# Designing a minibinder against a HAD superfamily hydrolase

The surface this binder covers lies toward the C-terminal end of its target, a HAD superfamily hydrolase from Halobacteriales. It takes in the last helix, the loop leading into it and neighboring strands, mixing nonpolar side chains with arginines and exposed backbone.

The target sequence: MTTAIFFDCDGTLVRFERSYADLLRDVFEAELGGAPDRYLGAYDEGFSAAFESLEPDPVRRGMEAVLEEAARDGDPDAMVASLQAAEHEHTTVPEGTRESLDALRESNRLGVLTNGVGDWQREKLAAHDLLPYFETVVSSYDVGAHKPAPEPFEEARRRIDAERYVMVGDSDSDIEGARNAGFVPVRVEERADAPEFWTTVRALV

The starting binder, a helical protein of 74 residues: SVKEKLERYEDILEKYFPFIPEDIKDYLKRLMDDAGDDEELIREVIDRYERLMAVYSAFLSPEDRKKVEELMKE

Modelled complex:
């Protein structure tokens, strides 16, 4: 029986060691000399407007909104690069992840299914040496729709043909989207009455 | 029979493993339905039940774990 296992990226394969607001504050402090809460608000509004509509370069749109709020000339591309570097520096691969991926790929086909810009997420996986484990990285931007919409899951099926599909993720959009698309959802969570999710995934397949 | 063994394992899982996520239980039921009377497929479904019960048994009381082990031997 052939199985394809798709993983979310953030919160599943990599974990942020700091709040995202703190990463943004570090960028604003370094690039603009300060990080008042209104910059966070401006970033969120600019990013979300572009991201929700799947418009290009949502991080850059967020940084442009910050520069408008700050009433300053600046370099949004430098701010984007600074945030990307901060993401790579402040994410880690949870213990046991590489061993589990090694074990799973012996008999299963592995992919990533992420809400995000494909190159942004691929570069984060590459920074952690995780990219070689996966045959494909399917991003919501590749198909013009975010999970839990069906299009990302339909593309996952097209990229890896299998008899069974598993989706591993930490968010409701992963779980709801998987259910609706006929993928078996496995939620990334810590529970006192259950094994670690990797142990469950390995037993399931 | 392998069909009787699968039905027994389903009963064990329902009674002793309420904490296994419902999505996983629903998947097992789908595998069982898809297997029908095909003995090779039924053995594959039994294997999934065995593996899942083995990893989740660590979270049973010692008494319930012993009961599950006894029921699985039949």
């Amino acid at each position: 029986m052939t199985t394809a296992i798709f993983f979310d990226c953030d919160g599943t394969l990599v974990r942020f060691e700091r709040s995202y607001a703190d990463l943004l504050r570090d960028v604003f402090e370094a690039e603009l000399g300060g990080a008042p809460d209104r910059y966070l608000g401006a970033y969120d509004e600019g990013f979300s407007a572009a991201f929700e509509s799947l418009e290009p370069d949502p991080v850059r749109r967020g940084m442009e909104a910050v520069l408008e709020e700050a009433a300053r000339d600046g370099d949004p591309d430098a701010m984007v690069a600074s945030l990307q570097a901060a993401e790579h520096e402040h994410t880690t691969v949870p213990e046991g992840t590489r061993e589990s991926l090694d074990a799973l790929r012996e008999s299963n086909r592995l992919g990533v299914l992420t809400n995000g810009v494909g190159d942004w997420q691929r570069e984060k996986l590459a920074a952690h040496d995780l990219l070689p484990y996966f045959e494909t990285v399917v991003s919501s931007y590749d198909v013009g729709a975010h999970k839990p919409a069906p299009e990302p899951f339909e593309e996952a099926r097209r990229r890896i043909d299998a008899e069974r599909y598993v989706m591993v993720g930490d968010s409701d959009s992963d779980i709801e989207g998987a259910r609706n698309a006929g993928f078996v959802p496995v939620r990334v969570e810590e529970r006192a009455d259950a094994p670690e999710f990797w142990t469950t995934v390995r037993a399931l397949v | 029979s392998v069909k009787e063994k699968l039905e027994r394992y389903e009963d064990i899982l329902e009674k002793y493993f309420p904490f296994i996520p419902e999505d996983i239980k629903d998947y097992l039921k789908r595998l069982m339905d898809d297997a029908g009377d095909d003995e090779e497929l039924i053995r594959e479904v039994i294997d999934r039940y065995e593996r899942l019960m083995a990893v989740y048994s660590a979270f049973l009381s010692p008494e319930d774990r012993k009961k599950v082990e006894e029921l699985m031997k039949e």

All the structures here are predicted by computer, and each outcome is calculated from the modelled interface rather than measured. Every trial mutates the binder and is compared with the parent sequence, meaning the best design so far.

## Asparagine in place of Asp11

Does removing a charge from the binder's first helix matter? The mutation is predicted to be tolerated, with no real gain, so it is not kept. Neither side chain makes steady contact with the target.

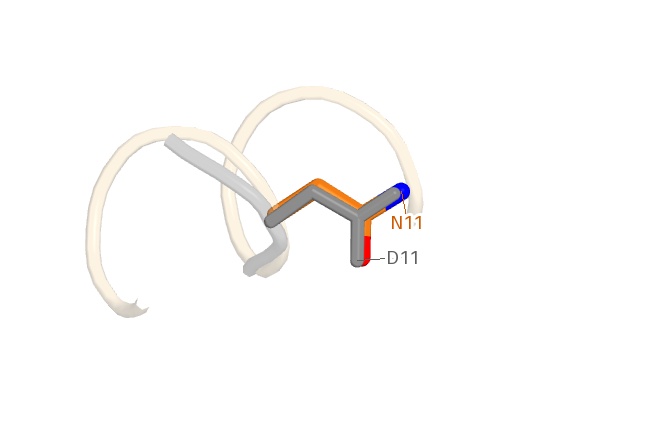
Asparagine (orange) in place of Asp11 (gray), with no target residue, otherwise blue, near enough to draw. Each close-up shows one of several predicted models, with close polar atoms joined by dashes; the text counts only contacts that most of the models share.

## Glutamine in place of Arg51

Can a neutral side chain stand in for this third-helix arginine? The swap is predicted to be severely damaging. Arg51 lies against target Ala203 and hydrogen bonds to the backbone of Arg202, Ala203 and Val205. With glutamine, the binder cannot be placed reliably. Helix ends expose carbonyl oxygens, which probably suit arginine's reach and positive charge.

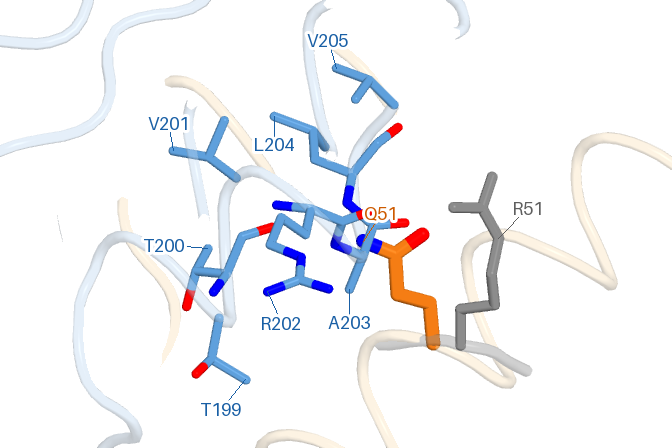
Glutamine in place of Arg51, overlaid on the parent pose beside target residues Thr199 through Val205.

## Asparagine in place of Tyr56, proline in place of Ala58

What do two mutations farther along that helix do? Together they are predicted to boost binding, and both enter the parent sequence. Tyr56 touches target Ala194 and Pro195 and hydrogen bonds to Thr200, whereas Asn56 keeps only Pro195. Position 58 has no steady contact either way, but binder Leu31 gains target Met1. The binder may settle a little differently, though neither mutation can be credited alone.

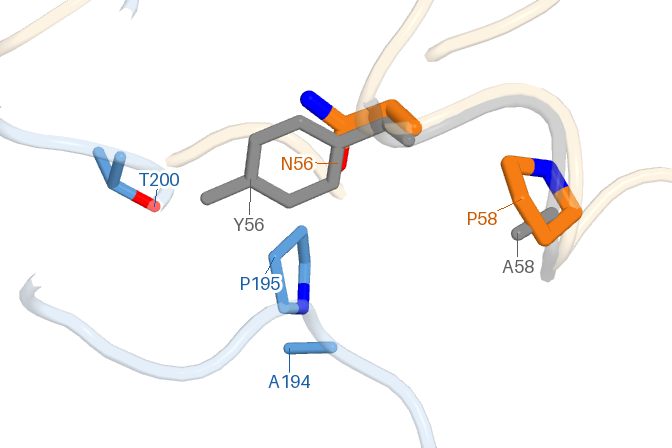
Asparagine in place of Tyr56 and proline in place of Ala58, with target Ala194, Pro195 and Thr200.

## Isoleucine in place of Leu31, tryptophan in place of Asp34

How does the second helix respond to this pair? It is predicted to diminish binding and is dropped. Leu31 rests against target Met1 and Arg164, and Asp34 forms a salt bridge with Arg164. Both replacements touch only Met1. Isoleucine's branching or tryptophan's bulk may fit poorly beside the arginine.

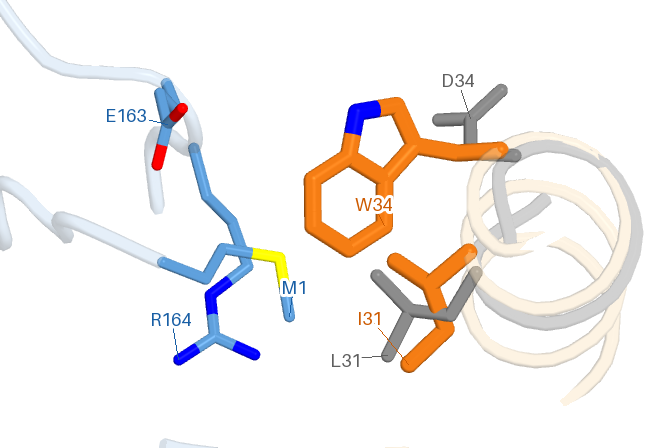
Isoleucine in place of Leu31 and tryptophan in place of Asp34, with target Met1, Glu163 and Arg164.

## Valine in place of Asn56

Would a nonpolar side chain suit position 56? Valine is predicted to diminish binding sharply. It meets target Pro195 as asparagine does, but binder Leu52 and Val55 both lose target Ala203. Branching close to the backbone may disturb how this helix sits.

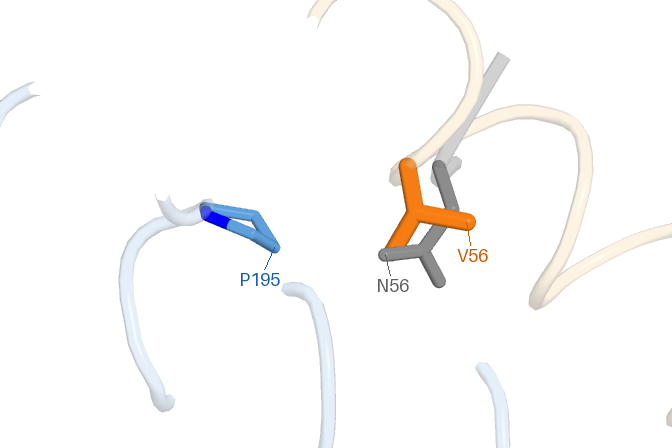
Valine in place of Asn56, beside target Pro195.

## Arginine in place of Phe59

What happens when a charge replaces an aromatic ring? The mutation is predicted to be damaging. Phe59 covers Asp193, Ala194 and Pro195 in the target's loop. Arginine adds a hydrogen bond to the Asp193 backbone but gives up Pro195. Aromatic rings stack well on proline, and the new bond apparently does not compensate.

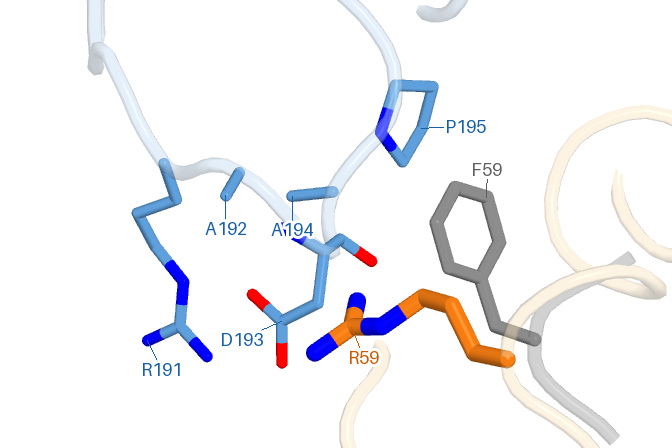
Arginine in place of Phe59, along the target loop from Arg191 to Pro195.

## Methionine in place of Arg48

Can a long, uncharged side chain serve at position 48? Methionine is predicted to be highly damaging. Arg48 touches target Leu204 and Val205 and hydrogen bonds to their backbone, while methionine only grazes Ala203. The binder shifts, pulling its Tyr27 off target Arg164 and its Leu31 off both Met1 and Arg164. The arginine's hydrogen bonds seem to hold the wider interface in position.

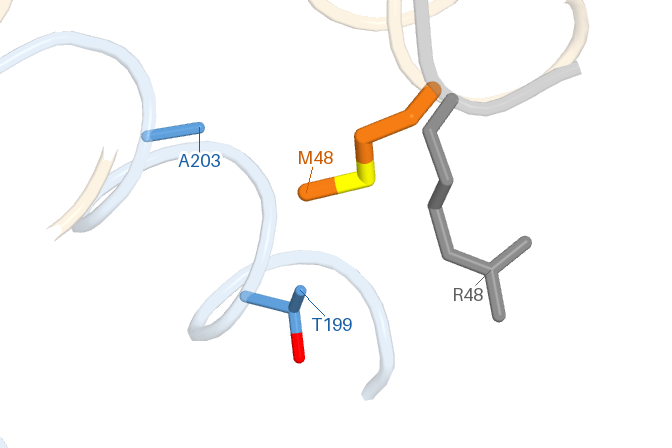
Methionine in place of Arg48, with the parent binder overlaid on the new pose near target Thr199 and Ala203.

## Glutamate in place of Asp23, leucine in place of Phe59

What if side chains change shape but keep their general character? This pair is predicted to diminish binding greatly. In the parent sequence, Asp23 forms a salt bridge with target Arg179 and touches Pro185, while Phe59 lies on the target's loop. The variant has no convincing bound arrangement, and either mutation could be responsible.

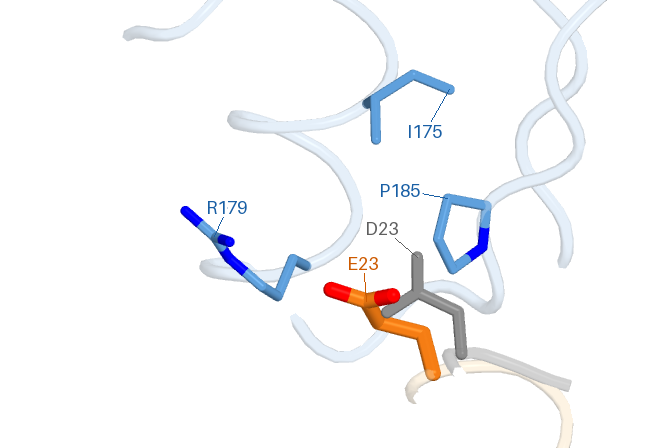
Glutamate in place of Asp23, with target Ile175, Arg179 and Pro185.

## Arginine in place of Tyr27, glutamate in place of Leu31

How do two new charges fare on the second helix? They are predicted to be very damaging. Tyr27 nestles against target Arg164, Val184 and Leu204, with Leu31 against Met1 and Arg164. After the mutations, the binder's placement is uncertain. Burying charges on this largely nonpolar patch is probably costly, although their effects cannot be separated.

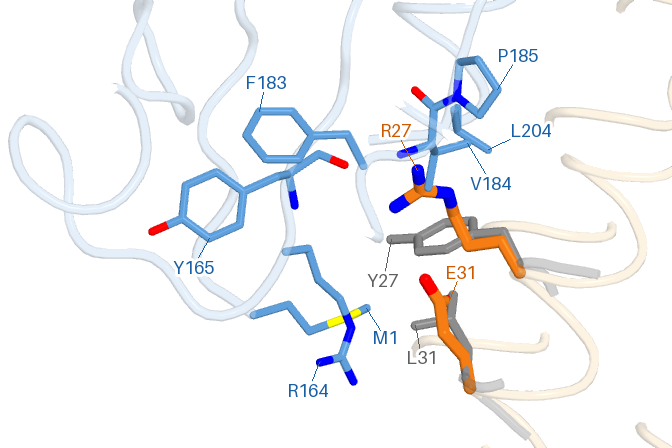
Arginine in place of Tyr27 and glutamate in place of Leu31, overlaid on the parent pose near target Met1, Arg164, Val184 and Leu204.

## Methionine in place of Leu31, glutamine in place of Asn56

What does a little extra length do at these positions? Predicted binding diminishes steeply. Yet Met31 still reaches target Met1 and Arg164, and Gln56 still meets Pro195, so the contacts do not explain the loss.

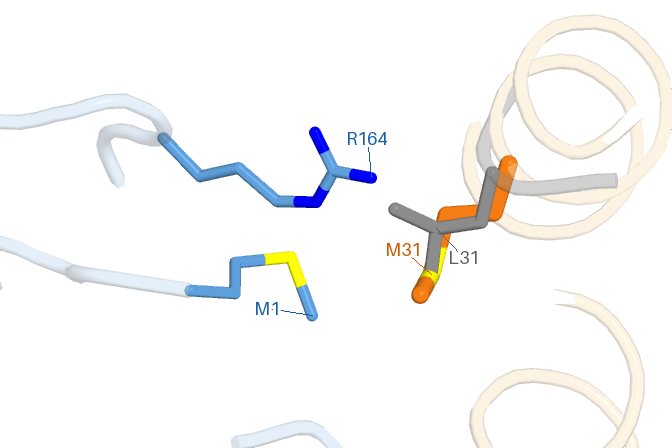
Methionine in place of Leu31, with target Met1 and Arg164.

## Alanine in place of Phe19

What comes of trimming a ring from a binder loop? The mutation is predicted to be advantageous and joins the parent sequence. Phe19 makes a backbone hydrogen bond to target Arg191 in the starting design, but has no steady contact by this stage. Ala19 recovers that bond and also touches target Asp193, perhaps because a small side chain lets the loop approach more closely.

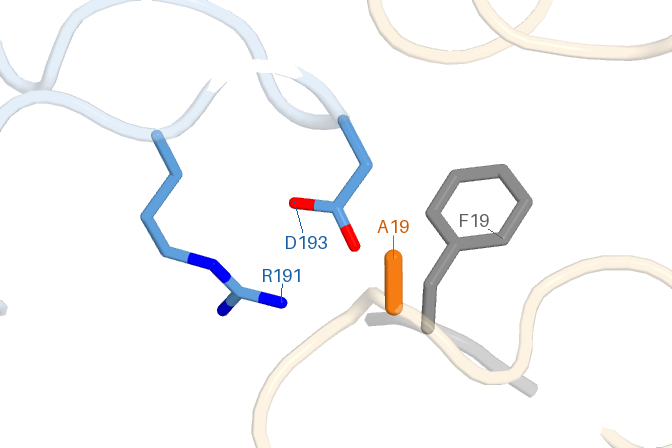
Alanine in place of Phe19, with target Arg191 and Asp193.

## Glutamate in place of Asp33

Does a longer acidic side chain matter here? It is predicted to be tolerated, without benefit, and Asp33 stays. Although the second helix is part of the interface, neither residue at this position steadily engages the target.

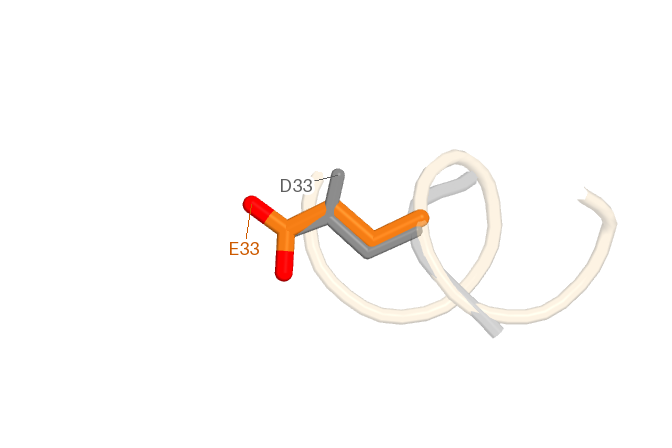
Glutamate in place of Asp33, with no target residue close enough to show.

## Glutamine in place of Arg51, in the updated parent sequence

Does this mutation behave differently alongside Ala19, Asn56 and Pro58? Again it is predicted to be severely damaging. Arg51 still bonds to the backbone at the target's end, and glutamine again leaves no dependable model of the complex.

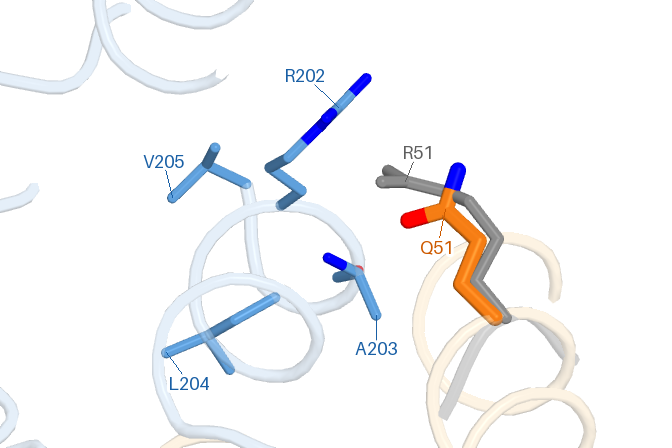
Glutamine in place of Arg51, overlaid on the parent pose beside target Arg202 through Val205.

## Arginine in place of Glu44, isoleucine in place of Phe59

What follows from reversing a charge and replacing the ring? The combination is predicted to diminish binding drastically. Glu44 now touches target Met1, and Phe59 spans target Ala192 through Pro195. The variant finds no clear position on the target, so the loss cannot be traced to either site.

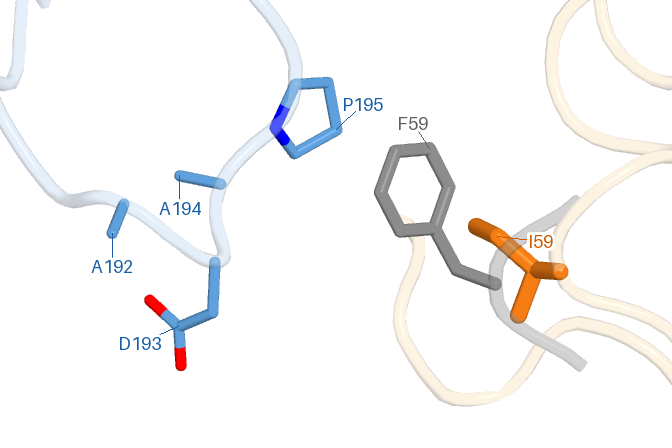
Isoleucine in place of Phe59, with target Ala192 through Pro195.

## Asparagine in place of both Arg51 and Phe59

Can small polar residues fill these positions? The pair is predicted to be highly damaging. Arg51's bonds to the target backbone and Phe59's loop contacts give way to an uncertain binding arrangement. Asparagine plausibly lacks both the reach of one and the broad face of the other.

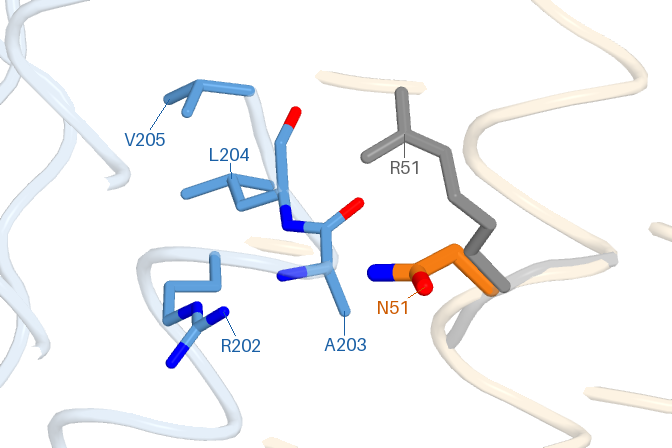
Asparagine in place of Arg51, overlaid on the parent pose beside target Arg202 through Val205.

## Leucine in place of Glu74

Does a nonpolar residue at the binder's C-terminus make a difference? Predicted binding is essentially unchanged, and leucine is not adopted. Neither residue has a lasting contact with the target.

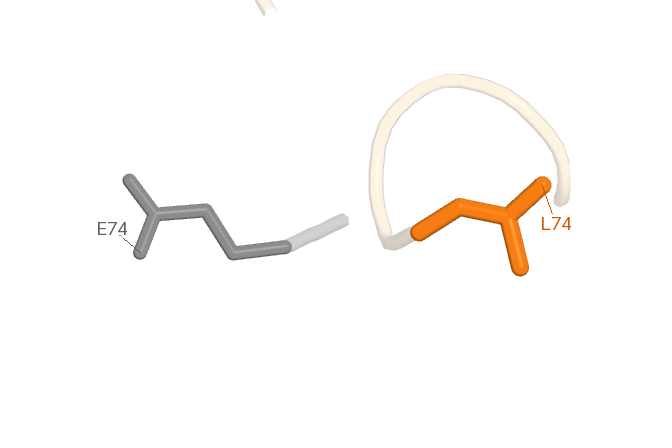
Leucine in place of Glu74, with no target residue within drawing distance.

## Asparagine in place of Asp26, glutamate in place of Asp34

What if one aspartate is neutralized and another lengthened? The pair is predicted to be tolerated, and the parent sequence stands. Position 26 has no steady target contact in either form. Glu34 loses the salt bridge that Asp34 makes with target Arg164, suggesting that this bridge contributes little.

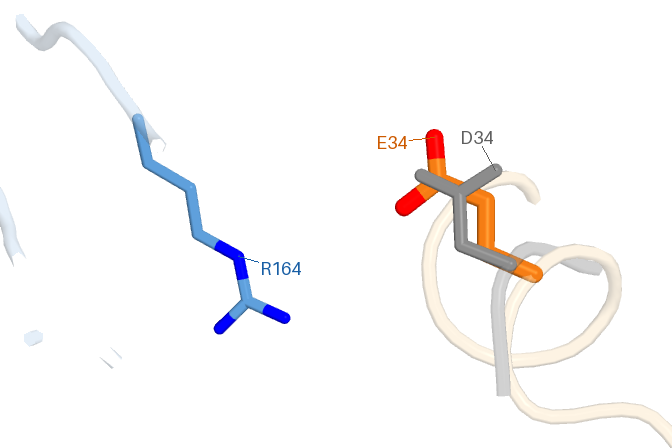
Glutamate in place of Asp34, with target Arg164.

## Methionine in place of Phe59

Can a flexible nonpolar chain do the ring's job? Methionine is predicted to diminish binding substantially and is not kept. It retains target Asp193, Ala194 and Pro195, losing only Ala192. So large a penalty suggests that the ring's flat, rigid shape matters too.

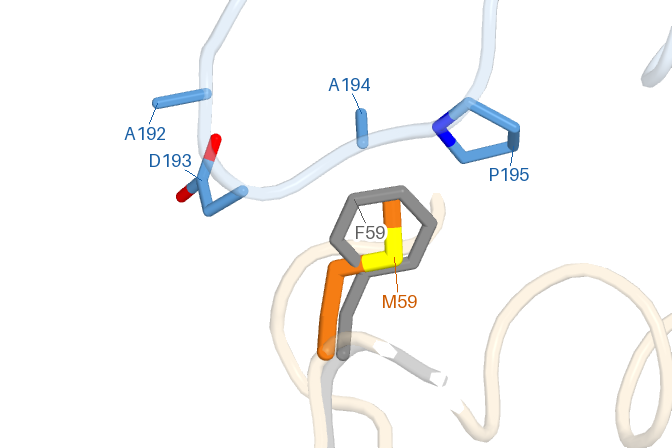
Methionine in place of Phe59, with target Ala192 through Pro195.

## What this target wants from a binder

The best design by predicted binding carries alanine in place of Phe19, asparagine in place of Tyr56 and proline in place of Ala58.

Its sequence: SVKEKLERYEDILEKYFPAIPEDIKDYLKRLMDDAGDDEELIREVIDRYERLMAVNSPFLSPEDRKKVEELMKE

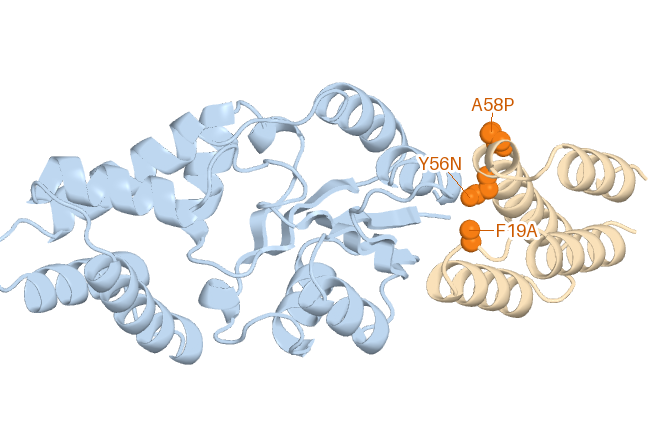
The final complex, with the target pale blue, the binder pale orange and side chains that differ from the start as orange spheres.

The predictions favor arginines at binder positions 48 and 51, donating hydrogen bonds to the backbone where the target's last helix ends, and phenylalanine at 59, lying across the preceding loop. Single mutations support each of these. They also favor a small alanine at 19 and asparagine over valine at 56, with Pro58 tested only in company.

Between these anchors, the modelled interface uses nonpolar Leu52 and Val55 against target Ala203. On the second helix, Tyr27 and Leu31 cover the patch around target Arg164, and Asp23 pairs with target Arg179, though these three are mutated only in pairs.

The predictions argue against neutral replacements for the two arginines, removing the ring at 59, or charging positions 27 and 31 together. They leave more freedom at 11, 26, 33, 34 and 74, where the tolerated mutations bring no expected gain.